# A nanobody against a Spirochaetales acyl carrier protein

A methionine near the start of a helix was the most distinctive residue of this site, offering a flexible, nonpolar side chain on an acidic protein. The target was an acyl carrier protein from Spirochaetales, and the binder was a nanobody of 122 residues. All structures here were predicted, and every verdict on binding was computed from them rather than measured.

Target sequence: MSNNEVFEKVKAIIADKLAVDEDSITRDSSFVNDLKADSMDILDLVSGFEEEFDITIPDDKGRAFETVGEAVDYLATLI

Starting nanobody: QVQLVESGGGLVQAGGSLRLSCAASGSTSGLMLMGWYRQAPGKQRELVAVINDDGDTRYADSVEGRSTISSDNAKNTVYLQLSSLKPEDTAVYYCNALVLDDDNPTLFYLYWGQGTQVTVSS

Predicted starting complex, target first:
């Protein structure tokens, strides 16, 4: 699955879980600052990503996340 | 960096109870949420229960009414009490934590424990 295909699926999941306009989401969108995700929202997204891509997201060893693009790039390495 | 240490797993008879514990240590000042996921063999990992720093909780439908999550914020520890256990509750239970960066609260970290096995015999 290409990085762009991952991004399109990630956008759909974010739009569904956060009730935001899918077309407003960019790779530079911050989960916390731009999308206003709270702690529960972030866990809903993790669960949604694991289900969509049929993966188990491993211990990220303290990797920091801010933006949708960072999450997409990381998920693409796991698929 | 945060480290999560789980305890309390084991073998239990159907209808029994277990209490799982997860202690967070390290850079915990940005700790926003802790909770539990589980993964049975051949299945995707699923949410079990979470509690945030405001005391808000959420439970998976499969354990609602049979589980209680609580926290001891002074110890950065969460507890999951499971009761009326069924064989389908057999899984590896993973603690997780969401931590905001102290200096830039738009950054977040997601941590997982190594898991503790819960086995429910019939």
């Amino acid at each position: 699955m290409s990085n762009n295909e991952v991004f399109e699926k990630v956008k759909a999941i974010i739009a569904d879980k956060l009730a935001v306009d899918e077309d407003s989401i960019t790779r530079d969108s911050s989960f916390v600052n731009d999308l206003k995700a709270d702690s529960m929202d972030i866990l809903d997204l993790v669960s949604g990503f694991e289900e969509e891509f049929d993966i188990t997201i491993p211990d990220d060893k303290g990797r920091a996340f801010e933006t949708v693009g960072e999450a997409v790039d990381y998920l693409a390495t796991l698929i | 960096q945060v480290q999560l240490v789980e305890s309390g797993g084991g073998l239990v008879q159907a209808g029994g109870s277990l209490r799982l514990s997860c202690a967070a240590s390290g850079s915990t000042s940005g700790l926003m949420l802790m909770g539990w996921y589980r993964q049975a063999p051949g299945k995707q990992r699923e949410l079990v229960a979470v509690i945030n720093d405001d005391g808000d909780t959420r439970y998976a439908d499969s354990v609602e009414g049979r589980s209680t999550i609580s926290s001891d914020n002074a110890k950065n520890t969460v507890y999951l009490q499971l009761s009326s256990l069924k064989p389908e509750d057999t899984a590896v239970y993973y603690c997780n934590a969401l931590v905001l960066d102290d200096d830039n609260p738009t950054l977040f970290y997601l941590y997982w424990g190594q898991g503790t096995q819960v086995t429910v015999s019939s």

Numbering runs sequentially along each chain, not by an antibody scheme. That methionine, Met40, shared a helix with the target's Ser39, Ile42 and Leu43, and this face met the binder's Leu33, Val50, Asn52, Arg58 and Leu98. The binder's CDR3 loop ran along the target loop from Gly62 to Glu66, while its framework reached the target's Glu50, Asp54 and Thr56.

Each trial mutated the current lead, initially the starting nanobody, and was compared with it.

## CDR3 and the target loop

In trial 1, with Leu33 to Ile, Thr106 to Asp and Tyr111 to Lys installed, the binder was predicted to be far inferior. Ile33 kept the leucine's contacts in CDR1. In CDR3, Asp106 traded a hydrogen bond to the target's Glu66 for a clash of like charges, while Lys111 formed a salt bridge with the target's Asp59 but approached its Lys61. Repulsion may have contributed, though no mutation was tested alone.

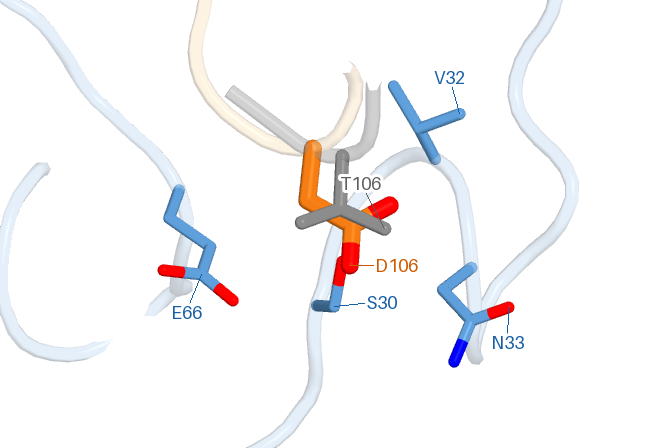
Thr106 to Asp, with the old side chain gray, the new one orange and the target's Val32, Asn33 and Glu66 blue. Each close-up shows one of several predicted models, with close polar atoms joined by dashes; a bond that most other predictions lack is treated as absent in the text.

The binder of trial 2, carrying Tyr109 to Gly, greatly underperformed the current lead in predicted binding. The tyrosine had lain against the target's Gly62, Arg63 and Ala64, whereas glycine only grazed Arg63. Losing a broad ring over this loop, and loosening the CDR3 backbone, probably accounted for the drop.

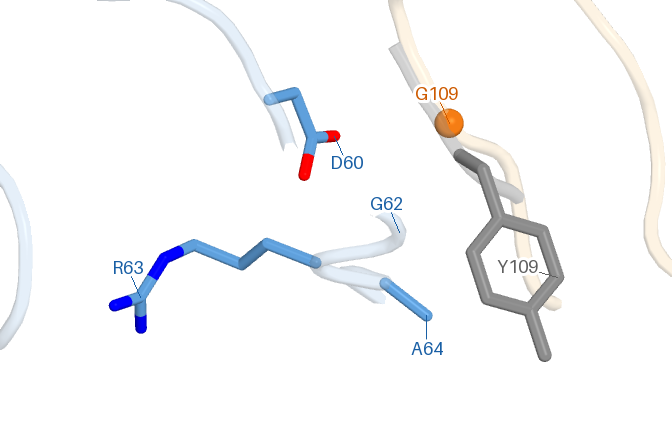
Tyr109 to Gly, with the target's Gly62, Arg63 and Ala64.

Predicted binding for Leu110 to Asn, in trial 3, was far worse. The leucine had brushed the target's nonpolar Leu43 and Val46, but asparagine made faint contact with its loop instead, and the binder's Leu33 lost Leu43. A polar amide may have been a poor neighbour for the helix.

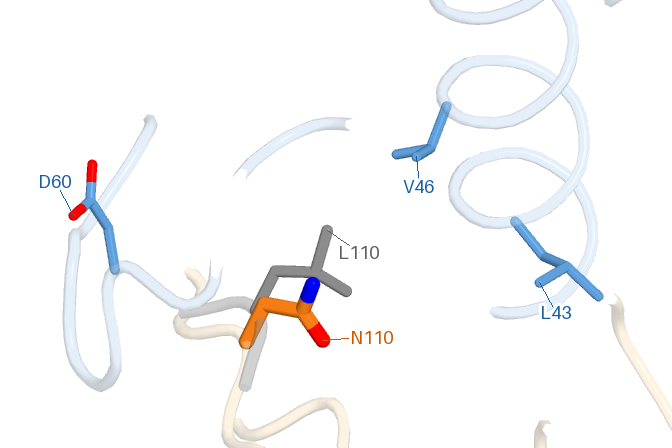
Leu110 to Asn, with the target's Leu43, Val46 and Asp60.

Trial 4 combined Asp56 to Thr, Phe108 to Leu and Tyr109 to Gly, and modelled affinity fell sharply. Phe108 had nestled against the target's Phe31, Ile42 and Phe65, with a backbone hydrogen bond to Phe65. Leucine lost that bond and kept only glancing contacts, while Thr56 in CDR2 and Gly109 had no stable partner. Gly109 had already been costly alone, so the other mutations could not be judged.

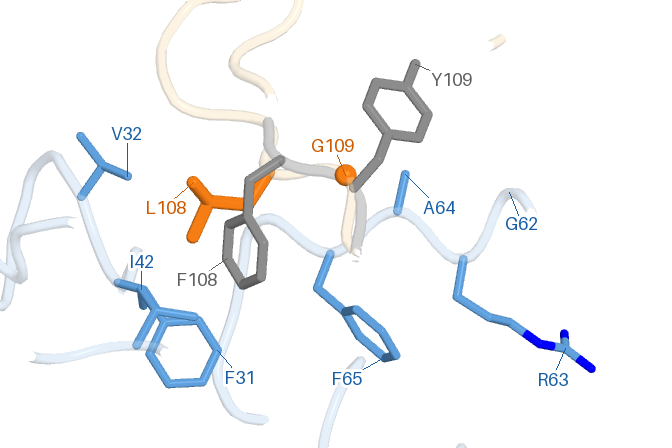
Phe108 to Leu and Tyr109 to Gly, with the target's Phe31, Ile42, Arg63 and Phe65.

## The helical face and the rim of the interface

With Leu98 to Asp installed in trial 5, the computed binder was far weaker. This CDR3 leucine had rested on the target's Ser39 and Ile42. Aspartate instead formed a salt bridge with the target's Arg63, and the nanobody shifted. The new ion pair apparently could not repay the lost nonpolar packing.

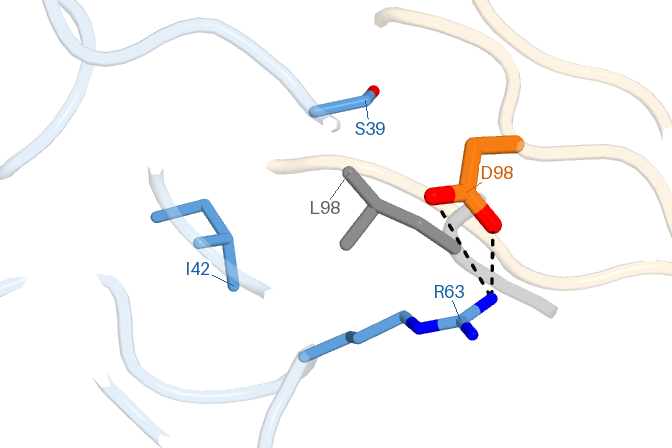
Leu98 to Asp, with the target's Ser39, Ile42 and Arg63.

Trial 6 carried Pro105 to Gly, Tyr109 to Ser and Tyr111 to Glu, and underperformed the current lead in the predictions. Position 105 stayed marginal, Ser109 retained only the target's Ala64, and Glu111 lost the tyrosine's contact with its Gly62. Thinner coverage of the target loop was a plausible cause.

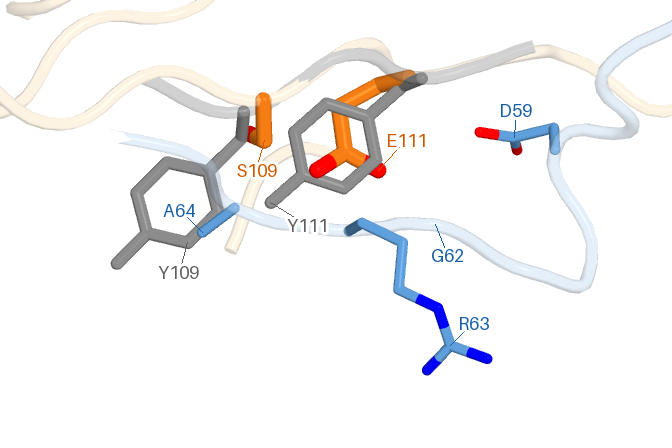
Tyr109 to Ser and Tyr111 to Glu, with the target's Gly62, Arg63 and Ala64.

Expected binding for Leu33 to Gln, in trial 7, was worse. Glutamine still contacted the target's Ser39, Met40 and Leu43, and added hydrogen bonds to Ser39 and the Met40 backbone. Those bonds may not have covered the cost of stripping water from an amide in a largely nonpolar spot.

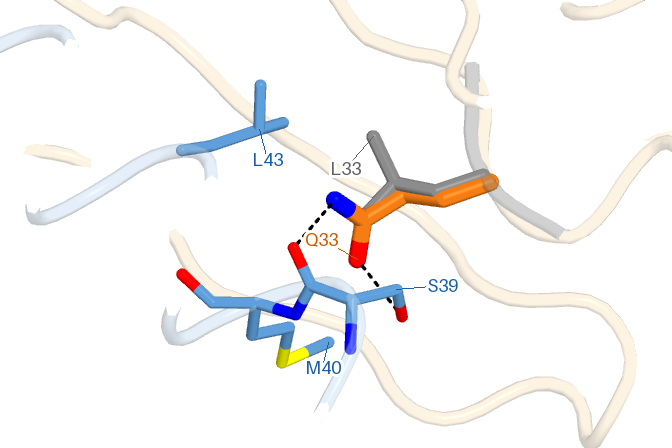
Leu33 to Gln, with the target's Ser39, Met40 and Leu43.

Trial 8 changed Tyr111 to Phe, and predicted affinity decreased. Both rings lay against the target's Gly62, so the contacts did not explain why removing the hydroxyl mattered.

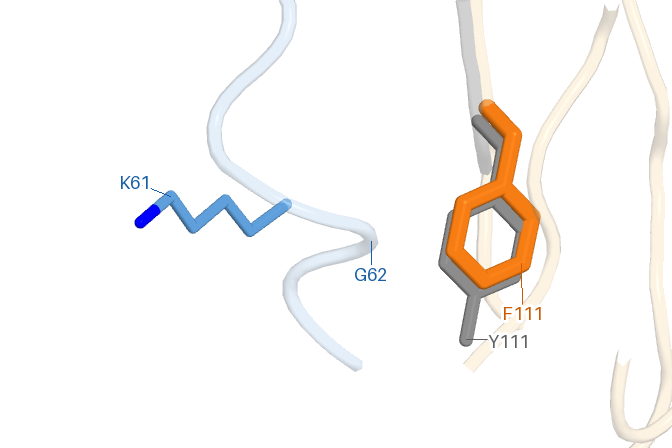
Tyr111 to Phe, with the target's Lys61 and Gly62.

With Thr106 to Gly installed in trial 9, the binder was predicted to be about equivalent, and the current lead stayed. Glycine gave up packing on the target's Asn33 and Glu66, along with the hydrogen bond to Glu66. The threonine's interactions therefore seemed dispensable.

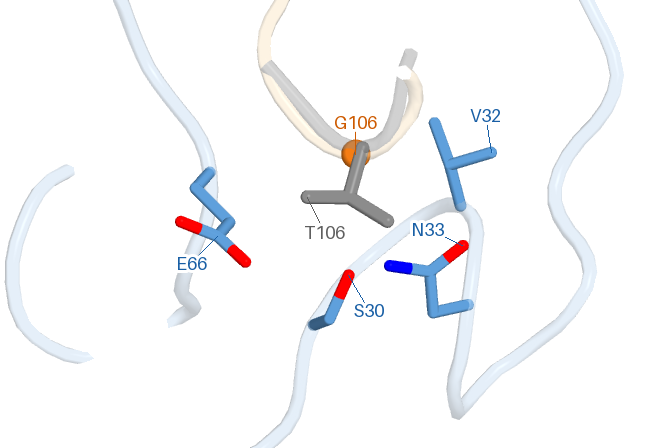
Thr106 to Gly, with the target's Val32, Asn33 and Glu66.

## Around the target's Met40 and Glu66

The binder of trial 10, carrying Asn52 to Tyr in CDR2, fell far short of the current lead in modelled binding. Asparagine had sat against the target's Met40. Tyrosine instead met the target's Val32 and Lys36, bonding to the Lys36 backbone, with the nanobody docked differently. The ring may have been too large for the original arrangement.

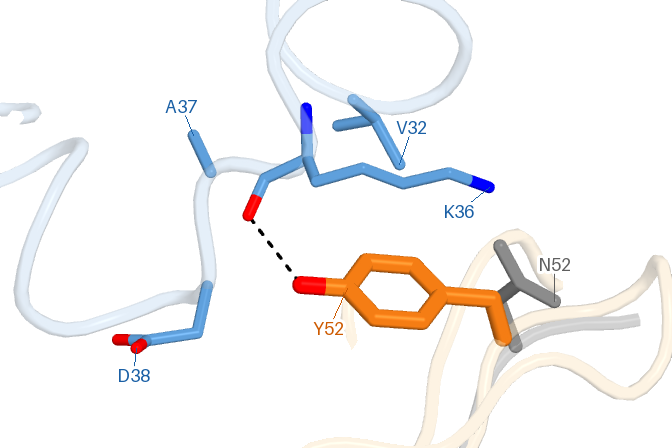
Asn52 to Tyr, with the old binder laid onto the new pose beside the target's Val32 and Lys36.

Predicted binding for trial 11, with Leu33 to Trp, Thr57 to Ala and Tyr109 to Phe, was worse. Trp33 bonded to the target's Ser39 backbone but lost Met40, and Ala57 in CDR2 lost a faint touch on that methionine too. Phe109 preserved the tyrosine's contacts. Poorer coverage of Met40 was one possible cause.

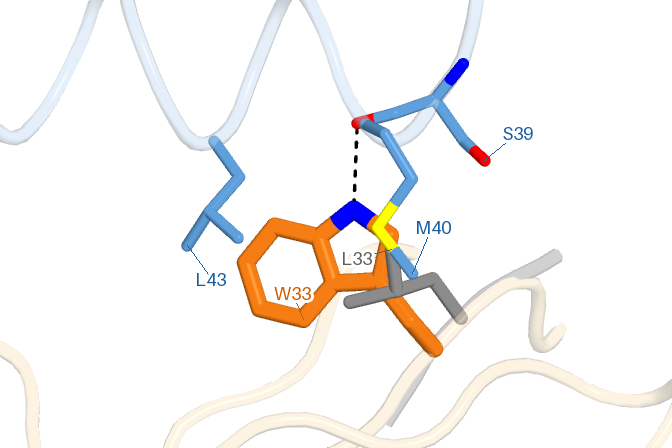
Leu33 to Trp, with the target's Ser39, Met40 and Leu43.

Trial 12 changed Leu107 to Lys in CDR3, and predicted affinity increased, making this the current lead. Lysine kept the contact with the target's Glu66 and added its Ala64. A positive charge plausibly suited the acidic surroundings, although no salt bridge appeared. Hydrogen bonds from the binder's Tyr37 and Gln39 to the target's Ser47 and Thr56 vanished, as in many losing trials, so their loss was a poor guide to outcome.

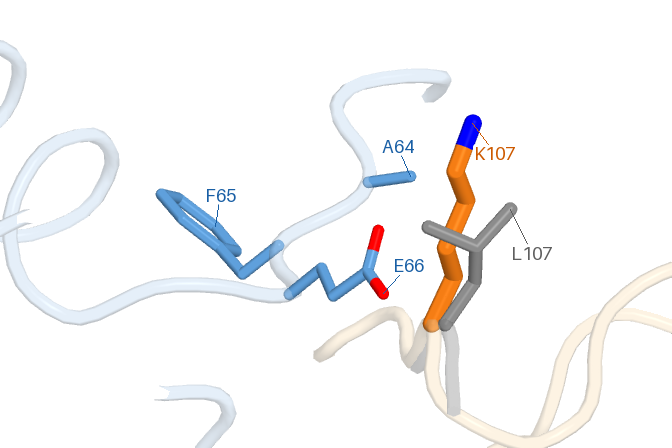
Leu107 to Lys, with the target's Ala64, Phe65 and Glu66.

With Asn52 to Ala, Asp56 to Leu and Phe108 to Leu installed in trial 13, the binder was expected to be inferior. Ala52 largely withdrew from the target's Met40, while Leu56 settled against it. Leu108 kept the backbone bond and the target's Ile42, and gained its Val32, but no longer packed on Phe31 or Phe65. The missing aromatic contacts may have mattered, though they were not isolated.

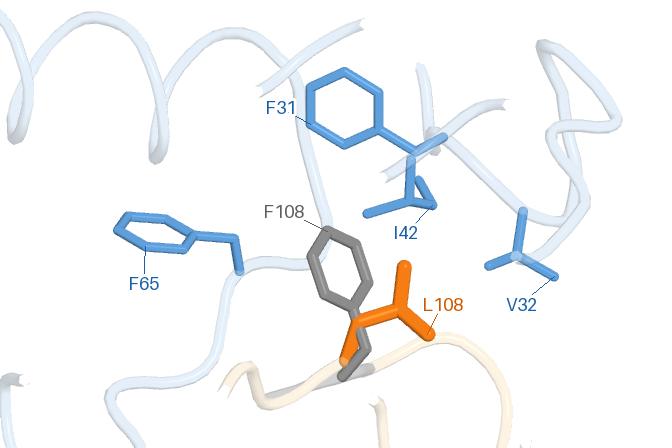
Phe108 to Leu, with the target's Phe31, Val32, Ile42 and Phe65.

The binder of trial 14, carrying Val50 to Asp in CDR2, outperformed the current lead in predicted binding and replaced it. Valine had contacted the target's Met40 and Leu43, whereas aspartate merely skimmed Met40. However, the binder's Tyr37 and Leu98 now packed on Leu43, and its Gln39 regained the bond to the target's Thr56. Any benefit was probably indirect, through a resettling of the interface.

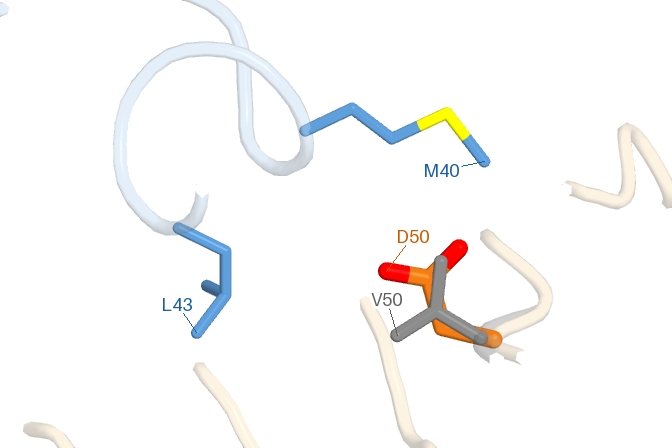
Val50 to Asp, with the target's Met40 and Leu43.

## CDR1 and CDR3 along the helix and loop

Computed binding for trial 15, with Leu33 to Gly, Phe108 to Thr and Tyr111 to Phe, was far worse. Gly33 all but abandoned the target helix. Thr108 still bonded to the target's Phe65 backbone but packed only on its Ile42, while Phe111 stayed on Gly62. The binder's Arg45 also switched its salt bridge from the target's Glu50 to Asp59. Shrinking the large nonpolar side chains probably hurt, but the blame could not be divided.

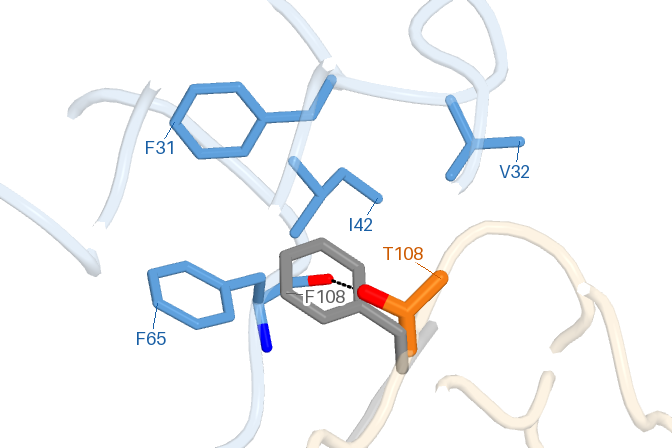
Phe108 to Thr, with the target's Phe31, Ile42 and Phe65.

Trial 16 combined Met32 to Gln, Thr106 to His and Leu110 to Ile, and modelled affinity increased, so it became the current lead. Gln32 in CDR1, like the methionine, only grazed the target's Ser39. His106 lay against the target's Asn33 and Glu66 without the former hydrogen bond. Ile110 traded packing on the target's Leu43 for light contact with Ile42, Val46 and Asp59. These contacts did not explain the gain.

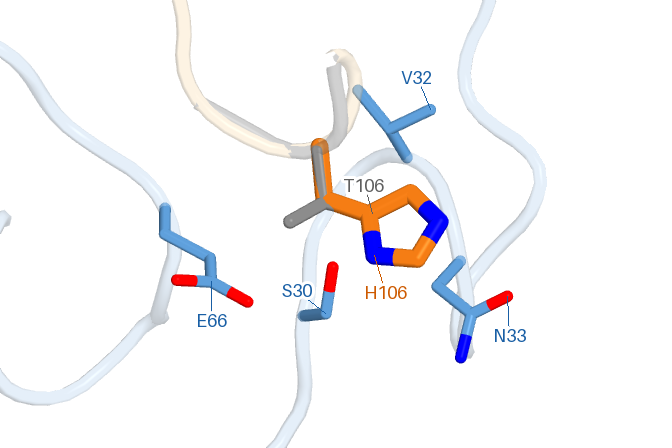
Thr106 to His, with the target's Val32, Asn33 and Glu66.

With Asp56 to Tyr, Ile110 to Arg and Tyr111 to Leu installed in trial 17, the binder was predicted to be far inferior. Positions 56 and 111 remained peripheral. Arg110 lay across the target's Leu43 and Val46, formed a salt bridge with its Glu50 and bonded to its Ile57 backbone. It may have crowded the framework, since the binder's Tyr37, Gln39 and Gln44 each lost a contact, but it was not tested alone.

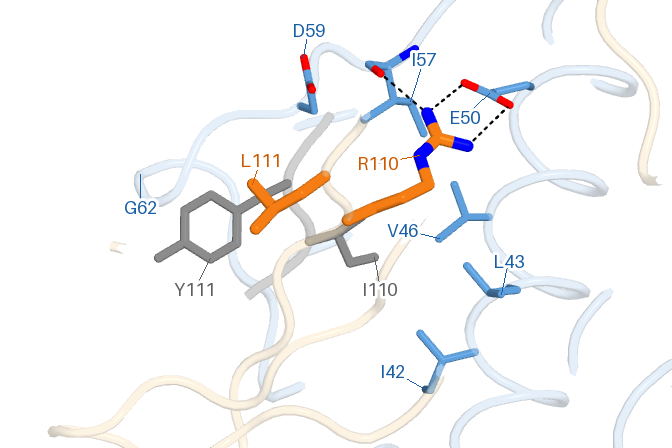
Ile110 to Arg and Tyr111 to Leu, with the target's Leu43, Val46, Glu50, Ile57 and Asp59.

## The whole interface

The best design came from trial 16 and carried Met32 to Gln, Val50 to Asp, Thr106 to His, Leu107 to Lys and Leu110 to Ile. It was predicted to bind far better than the starting nanobody, with a confidently modelled interface.

Final nanobody: QVQLVESGGGLVQAGGSLRLSCAASGSTSGLQLMGWYRQAPGKQRELVADINDDGDTRYADSVEGRSTISSDNAKNTVYLQLSSLKPEDTAVYYCNALVLDDDNPHKFYIYWGQGTQVTVSS

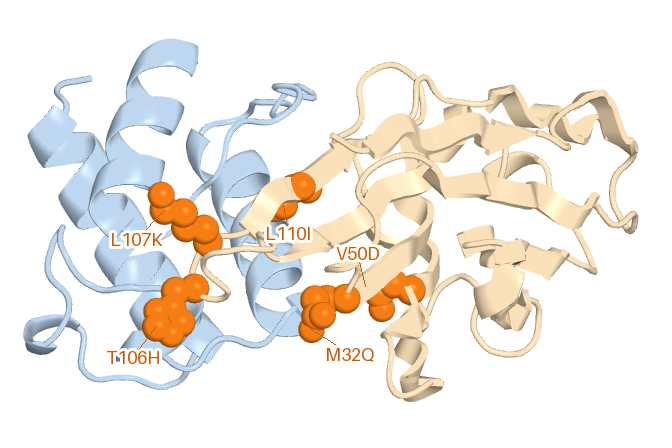
The final complex, with the target pale blue, the binder pale orange and side chains that differ from the start as orange spheres.

On the target's helical face, from Ser39 to Leu43, the predictions favored leucines at binder positions 33 and 98, with compact Asn52 beside the target's Met40 and Asp preferred to Val at 50. Along the target loop they favored a ring at 109 and Lys at 107, near the target's Glu66. Phe108 appeared to anchor CDR3 against the target's Phe31, Ile42 and Phe65, though it was never changed alone. Position 106 tolerated Thr, Gly or His, while the better designs kept Leu or Ile at 110 and Tyr at 111. The binder's Arg45 and Arg58, never mutated, supplied salt bridges to the target's Glu50 and Asp44.

The predictions disfavored shrinking the aromatic side chains of CDR3, adding bulk at 52, and putting polar or charged groups at 33, 98 or 110, even when these made new hydrogen bonds or salt bridges.